Biochemist: The target is a putative endonuclease 4 from Bacillaceae, possibly a single domain of it: MFIGSHVSIRDGYLHAAKTAHQLGATAFQFFPKNPRSINVKDFDYTDARECSNFCLKHNIVSIAHAPYPTKLISDNEVSKEKMIKSIINDLEIVEACGSIGVVVHFGATSQLEPLEGYRKMIDLLNDVLSIWDGDAKILIENNAGTQNDMGITSELLLMKEWVND

The starting design is a 79-residue minibinder: RKIRFRAAGLDIEVELFPGLEFDDEGTADFPVIIPLPSPGPDPEYLILSVRAVAEDPDDTDNYTVFVNTITAFSSKDRR

Computed backbone of the complex, before any changes:
């Protein structure tokens, strides 16, 4: 069992892994880029690979959290394409860091019928997964589940079946 | 000094440390990653997003725990 903390990448990916290790954590969570922007980051690949090697050596696992503006529903094709590129960028960064994947929030917006919202989010996820062939995973967290753990688990399992199809 | 909760049929206990503490609003947020048996070479994980909330930030012995299961998706799962 790996128990984590959130760590900053301000001083780099390797530094983030070392910080988690020094705190006594066996896992950590980080933002792969600026948490307030979906702009593609040209990241330091060498630093990311050093992070990966450190985690492998010390038996540390990590997950990333996508920038807060990351949305699985887009208003138009231009915004959708920008979002897909941002998520692919996140996946490239976290794979280089040896991370399990990147967390993206999957929740209905108040502006759409729930089923239509779910279908749009699933379509975007499938577009991303049709492009992404690496080992890093998209990790989905449902916003609706803070008080009813059983209902959330069932919705996520059903959604996993839809994406795999 | 410990947060106890139940998830996925497991009783889980997490010991607090400097990077994992209740904040000034009485909240502690942290991931728990549980390796699962995998028949193949690819590891599988149960990933939990855990939030412990103490209504009184000065009395962190009384808290409620909220657990979200995080579901992993990969193009390789389409096989």
């Amino acid at each position: 069992m790996f128990i984590g903390s959130h760590v900053s990448i301000r001083d780099g990916y390797l530094h983030a892994a070392k910080t988690a290790h020094q705190l006594g954590a066996t896992a950590f969570q980080f933002f792969p880029k600026n948490p307030r922007s979906i702009n593609v980051k040209d990241f330091d690949y060498t630093d990311a690979r050093e992070c990966s090697n450190f985690c492998l050596k010390h038996n540390i696992v990590s997950i990333a959290h996508a920038p807060y503006p990351t949305k699985l529903i887009s208003d138009n094709e231009v915004s959708k394409e920008k979002m897909i590129k941002s998520i692919i960028n996140d996946l490239e960064i976290v794979e280089a860091c040896g991370s399990i994947g990147v967390v993206v929030h999957f929740g209905a917006t108040s502006q759409l019928e729930p089923l239509e919202g779910y279908r749009k989010m699933i379509d975007l996820l499938n577009d991303v997964l049709s492009i992404w062939d690496g080992d890093a995973k998209i990790l989905i967290e449902n916003n609706a589940g803070t008080q009813n753990d059983m209902g959330i688990t069932s919705e996520l399992l059903l959604m996993k079946e839809w994406v795999n199809d | 000094r410990k947060i106890r909760f139940r998830a996925a049929g497991l009783d889980i206990e997490v010991e607090l440390f400097p990077g994992l503490e209740f904040d000034d609003e009485g909240t502690a947020d942290f991931p728990v990653i549980i390796p699962l048996p995998s028949p193949g070479p690819d590891p599988e994980y149960l990933i939990l997003s855990v939030r412990a909330v103490a209504e009184d930030p000065d009395d962190t012995d009384n808290y409620t725990v909220f657990v979200n299961t995080i579901t992993a998706f990969s193009s390789k799962d389409r096989r």

How does it sit?

Structural biologist: The structures and binding outcomes here are all computed, not measured. Binder strand 3 pairs through P31 and I33 with the backbone of target G4 and F2. Binder T71, on strand 5, and the nearby loop residue F73 pair with target I140 and I138. Between them, binder I47 rests on target I63 and L139, while binder F17 lies against target L23 and A25. Each mutant is compared with the template, the best design so far.

Biochemist: Do the binder replacements F30→Q and I70→V make it stick better?

Structural biologist: No, predicted binding stays roughly where it was, so the template stands. Residue 30 only grazes the target either way. Valine, a carbon shorter than isoleucine, still reaches target L139 and E141.

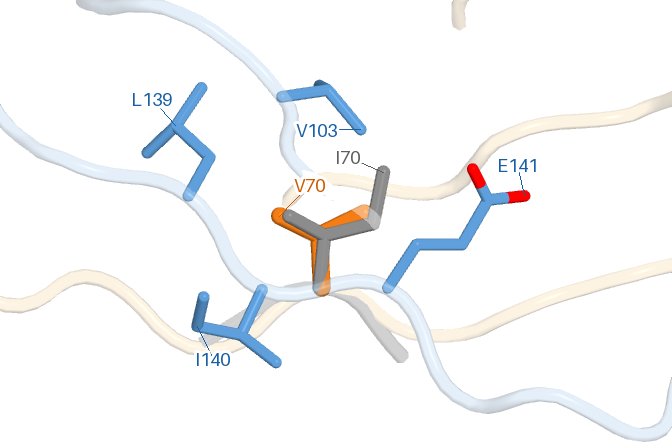
I70→V beside target V103, L139, I140 and E141, with the old side chain gray, the new one orange and target residues blue. These views use one predicted model apiece and draw its polar contacts as dashes; the description keeps to bonds found in a majority of the models.

Biochemist: Would dropping T69→W with F73→Q mean missing a better binder?

Structural biologist: No, drop it; predicted binding declines, and no reliable pose emerges. Binder T69 only brushes the target, but F73 nestles against target I140, M159, K160 and V163. Polar glutamine probably suits that largely greasy patch poorly, though the bulky tryptophan could also be responsible.

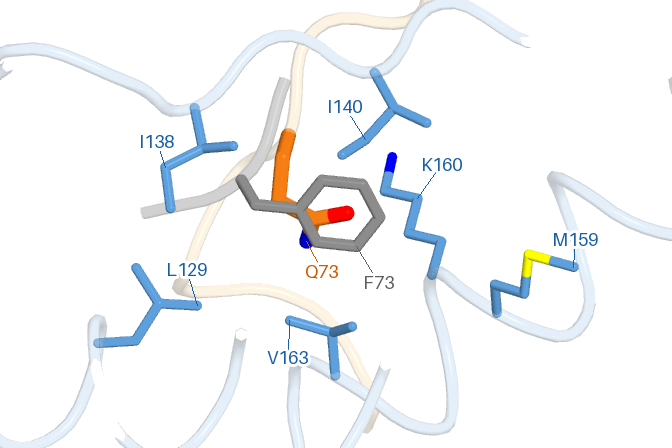
F73→Q with target L129, I138, I140, M159, K160 and V163.

Biochemist: Rate K76→N with D77→N: helps, hurts or neutral?

Structural biologist: Neutral, by prediction. Binder K76 loses its salt bridge to target D135, and neither asparagine finds a lasting partner. That charge pair seems dispensable.

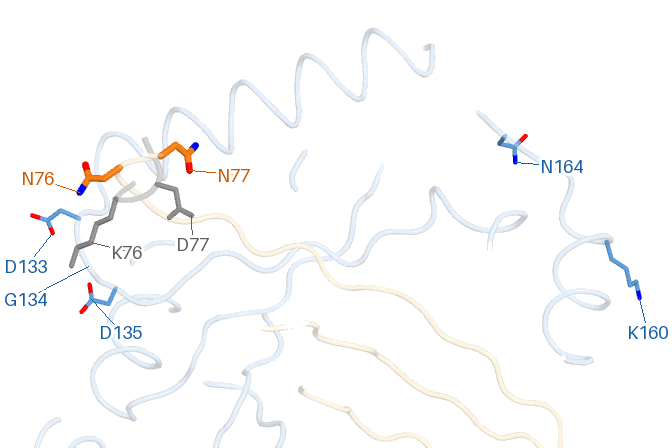
K76→N and D77→N near target D133, G134, D135, K160 and N164.

Biochemist: Is F17→K with F73→H beneficial?

Structural biologist: No, it is predicted to be detrimental, with no dependable pose. Binder F17 normally covers target L23 and A25, and F73 has its own nonpolar patch. Charged lysine and polar histidine plausibly fit these surfaces badly, but their effects can't be separated.

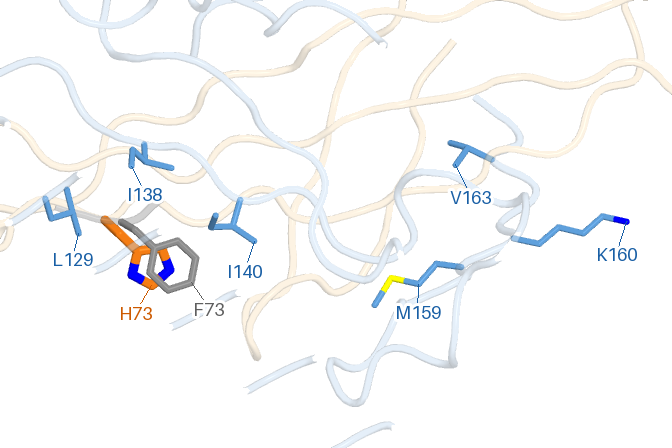
F73→H with target L129, I138, I140, M159, K160 and V163.

Biochemist: Does binding get worse or better with I47→Y and I70→V?

Structural biologist: Worse, the prediction says, and the pose is uncertain. Since V70 was tolerated earlier, suspicion falls on the tyrosine, which may be too large for the place I47 occupies against target I63 and L139.

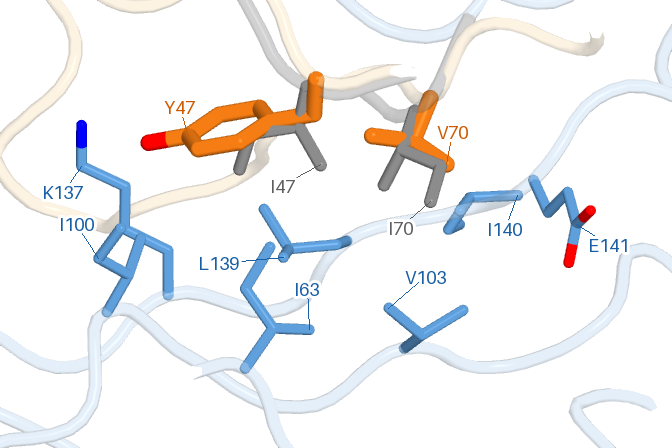
I70→V and I47→Y among target I63, I100, V103, K137, L139, I140 and E141.

Biochemist: Do P31→Y and D42→T strengthen the binder's hold?

Structural biologist: Yes, predicted binding improves greatly, and this becomes the template. Binder Y31 keeps the backbone bond to target G4, extends over S5, Q29 and I63, and hydrogen-bonds to Q29. Replacing proline also supplies a backbone NH, which generally suits a strand. Binder T42 merely skims target D135, so tyrosine is the likelier contributor, though it isn't tested alone.

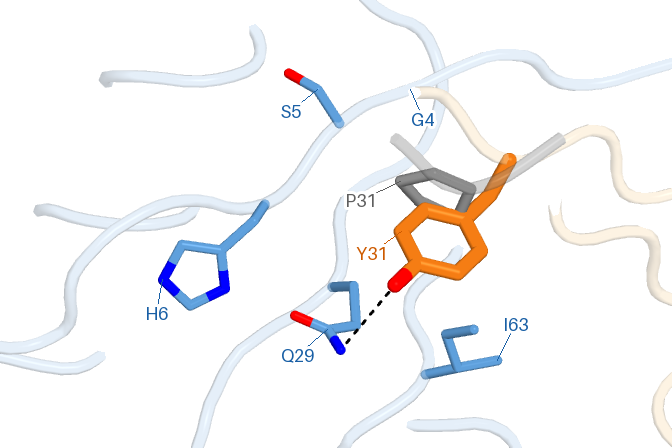
P31→Y with target G4, S5, H6, Q29 and I63.

Biochemist: Would I lose a better binder by skipping R4→V with F30→T?

Structural biologist: No, predicted binding falls sharply. Binder residue 4 has no stable contact either way, and T30 still meets target I3. However, binder F17 loses I3, and the template's backbone bond from binder G19 to target L23 disappears. The harm may be indirect, through a shift of that loop.

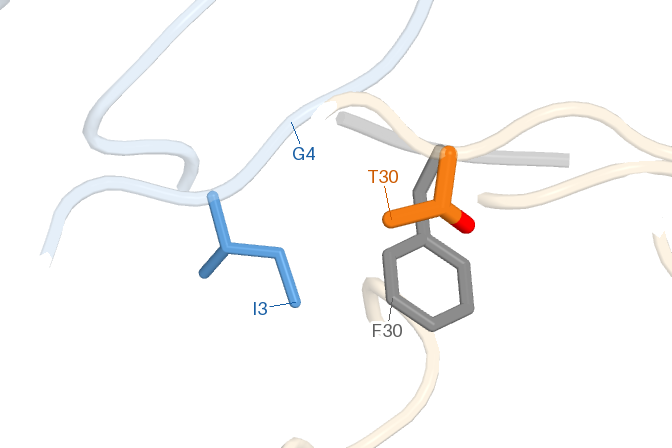
F30→T beside target I3 and G4.

Biochemist: How do you rate I33→F with N68→S?

Structural biologist: Neutral in the model, so the template stays. Binder F33 adds packing against target F2, A27 and I63, while S68 keeps a hydrogen bond to target E141 and adds one to the N142 backbone. But binder P35 leaves target F2 and binder I47 leaves target L139, so gains and losses may cancel.

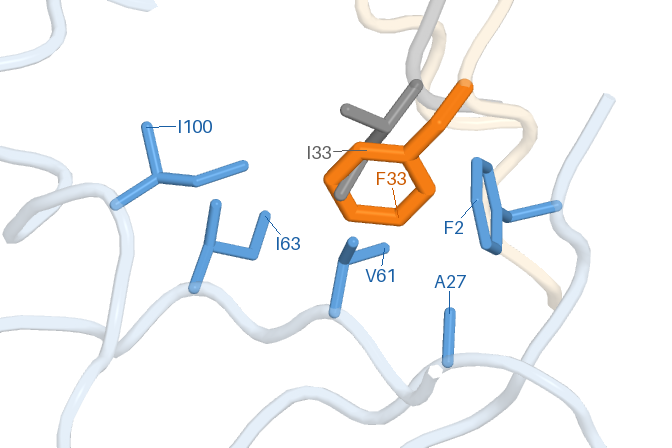
I33→F among target F2, A27, V61, I63 and I100.

Biochemist: Does E13→V with Y31→H benefit engagement of the target?

Structural biologist: No, it is predicted to be inconsequential. Binder residue 13 hardly reaches target M1 in either form. Histidine gives up target S5 but keeps the Q29 hydrogen bond and the packing on Q29 and I63, so a smaller ring can apparently serve.

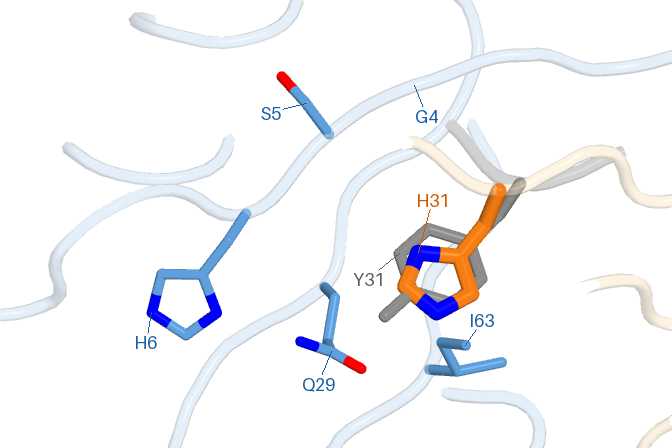
Y31→H with target G4, S5, H6, Q29 and I63.

Biochemist: Worse or better with E15→Q and P18→F?

Structural biologist: Worse, as modelled. Binder Q15 loses a faint touch on target I3. Binder F18 settles against target L23, but G19 loses its backbone bond there and F17 leaves target G4. Proline's rigidity may help shape this loop.

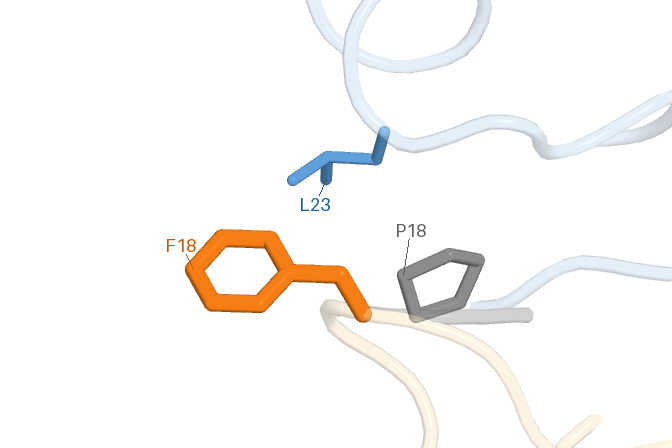
P18→F beside target L23, with the old binder superimposed on the new pose.

Biochemist: Do F5→H and R79→K make it stick better?

Structural biologist: No, they are predicted to weaken binding. Neither binder position holds a steady target contact before or after, so the contacts don't explain this. Binder F5 might support the fold.

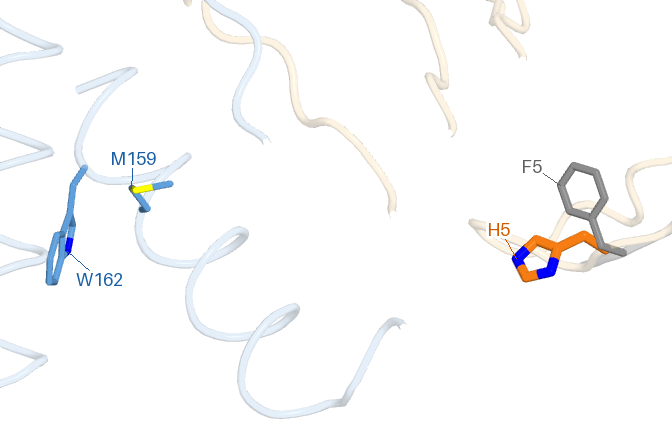
F5→H near target M159 and W162.

Biochemist: If I drop F5→Q with F17→L, do I miss a better binder?

Structural biologist: No, expect much weaker binding. The template's F17 spans target I3, G4, L23, G24 and A25; leucine just grazes I3, and binder G19 again loses its bond. A broad ring seems to suit this glycine-rich surface, though Q5, which makes no lasting contact, may share the blame.

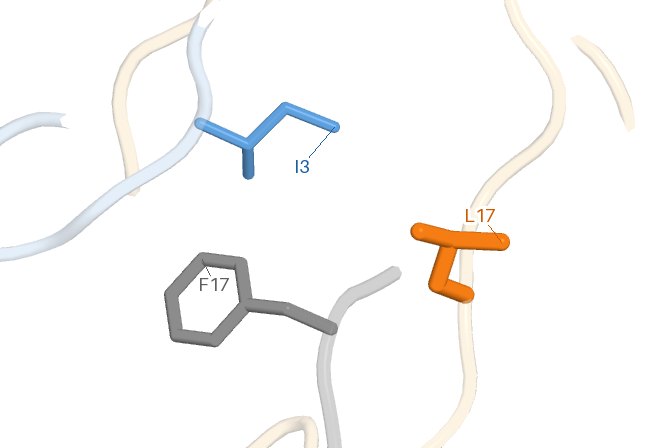
F17→L beside target I3, with the old binder superimposed on the new pose.

Biochemist: A8→L with P39→G: helps, hurts or neutral?

Structural biologist: Neutral, as computed. Both sit in binder loops that make no steady target contact at these positions, before or after.

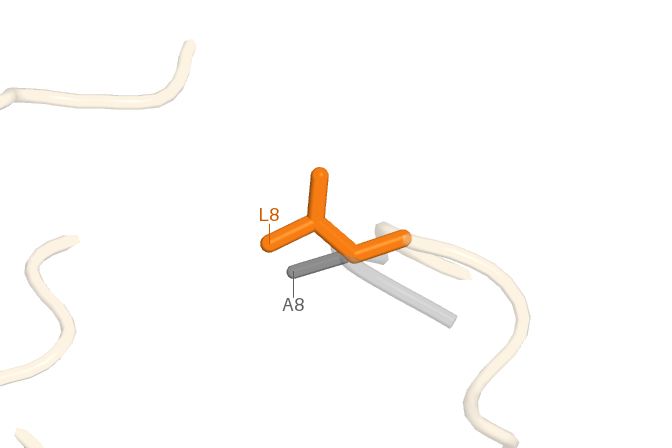
A8→L, with the old binder superimposed on the new pose and no target residue close enough to draw.

Biochemist: Can A7→M with R79→M be considered beneficial?

Structural biologist: No, it makes little predicted difference. Binder M7 finds no partner, and the terminal M79 only brushes target N126. Neither hydrophobic side chain gains real packing on the target.

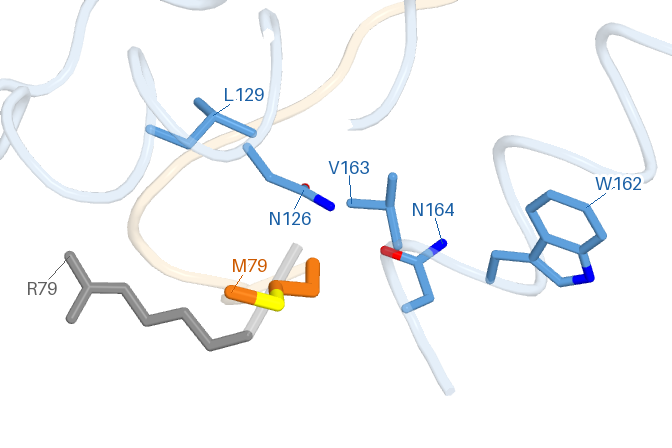
R79→M near target N126, L129, W162, V163 and N164.

Biochemist: Which way does binding go with F17→Y and P18→L?

Structural biologist: Most likely down, by prediction. Binder Y17 keeps the ring's contacts and adds a hydrogen bond to the target S5 backbone, while L18 leans on target L23. Yet binder G19 loses its bond to L23, and F30 leaves target I3. Both mutants lacking P18 lose that bond, which hints that the proline matters.

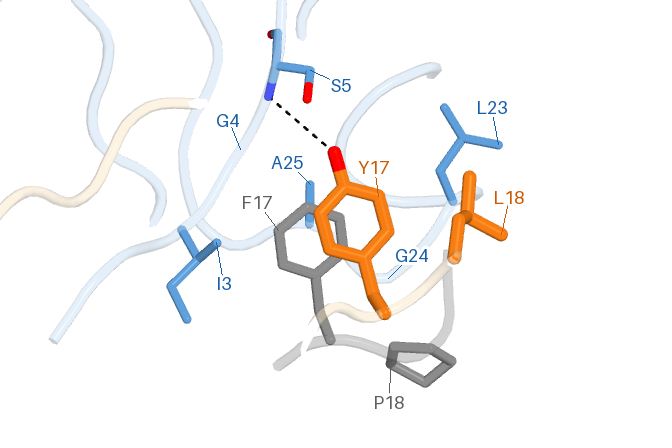
F17→Y and P18→L with target I3, G4, S5, L23, G24 and A25.

Biochemist: Do Y31→W and T69→V tighten binding?

Structural biologist: Yes, predicted binding improves, making this the template. Binder W31 forgoes the hydrogen bond to target Q29 but keeps tyrosine's packing and also reaches H6, suggesting that ring coverage matters more than that bond. Binder V69 lightly touches target I140 and L156 and may contribute too.

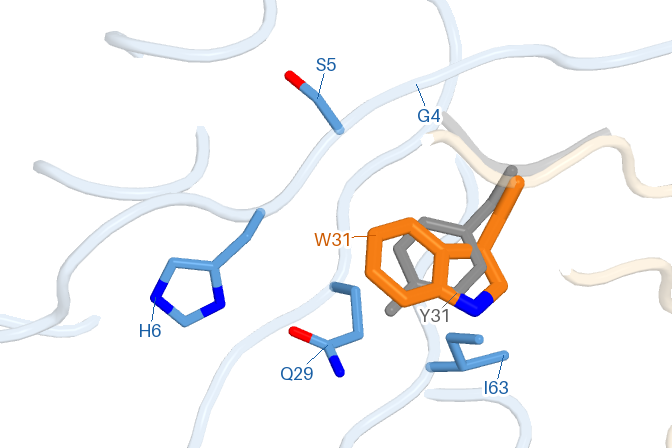
Y31→W with target G4, S5, H6, Q29 and I63.

Biochemist: Would leaving out Y63→F with N68→H mean missing a better binder?

Structural biologist: Yes, keep it; it is predicted to bind better and becomes the template. Binder F63 rests against target E161, where tyrosine had no steady contact. Binder H68 preserves the hydrogen bond to target E141 and adds packing on E141 and L156. Binder F73 also gains target L125 and L129. Either replacement could be responsible.

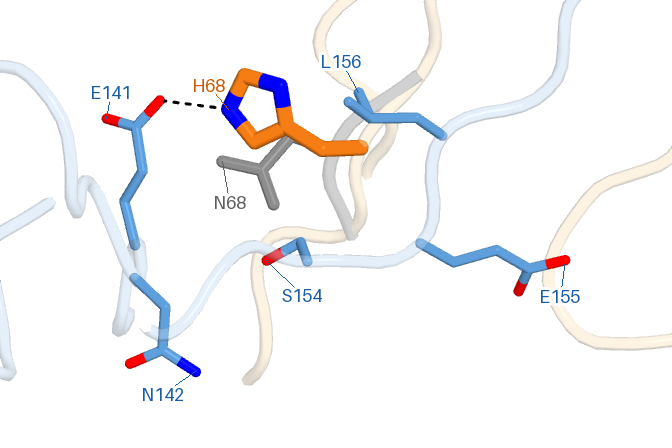
N68→H with target E141, N142, S154, E155 and L156.

Biochemist: Which design is best overall?

Structural biologist: That one, carrying P31→W, D42→T, Y63→F, N68→H and T69→V. Its interface is confidently modelled, and its predicted binding is far better than the starting design's: RKIRFRAAGLDIEVELFPGLEFDDEGTADFWVIIPLPSPGPTPEYLILSVRAVAEDPDDTDNFTVFVHVITAFSSKDRR

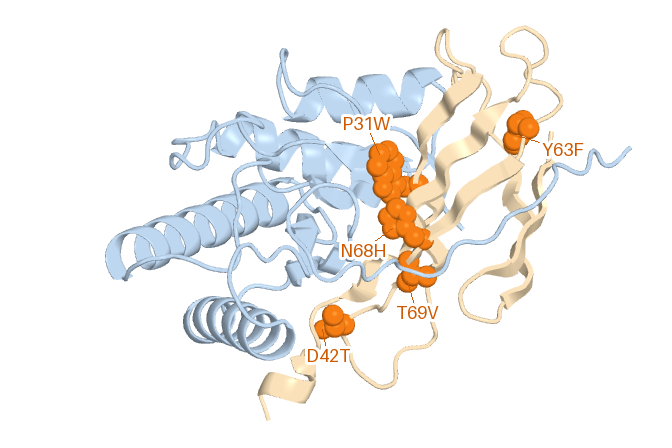
The final complex, with the target pale blue, the binder pale orange and side chains that differ from the start as orange spheres.

Biochemist: So what does this target want from a binder?

Structural biologist: The predictions favor backbone pairing with target F2 and G4 on one side and I138 and I140 on the other, backed by nonpolar packing. At binder position 31 they favor an aromatic ring over target Q29 and I63, with tryptophan in the best design. They favor phenylalanine at 17, against the target's L23 to A25 stretch, and at 73, against I140 and its hydrophobic neighbors. Position 68 suits a hydrogen-bonding partner for target E141, and 47 and 70 suit branched aliphatic side chains. Binder F63 and V69 accompany predicted gains, but neither is tested alone.

They disfavor lysine or leucine at 17, polar side chains at 5 and 73, tyrosine at 47, and replacing P18, and losing the bond from binder G19 to target L23 repeatedly accompanies weaker predicted binding. Because the replacements come in pairs, each of these single-position lessons remains an inference.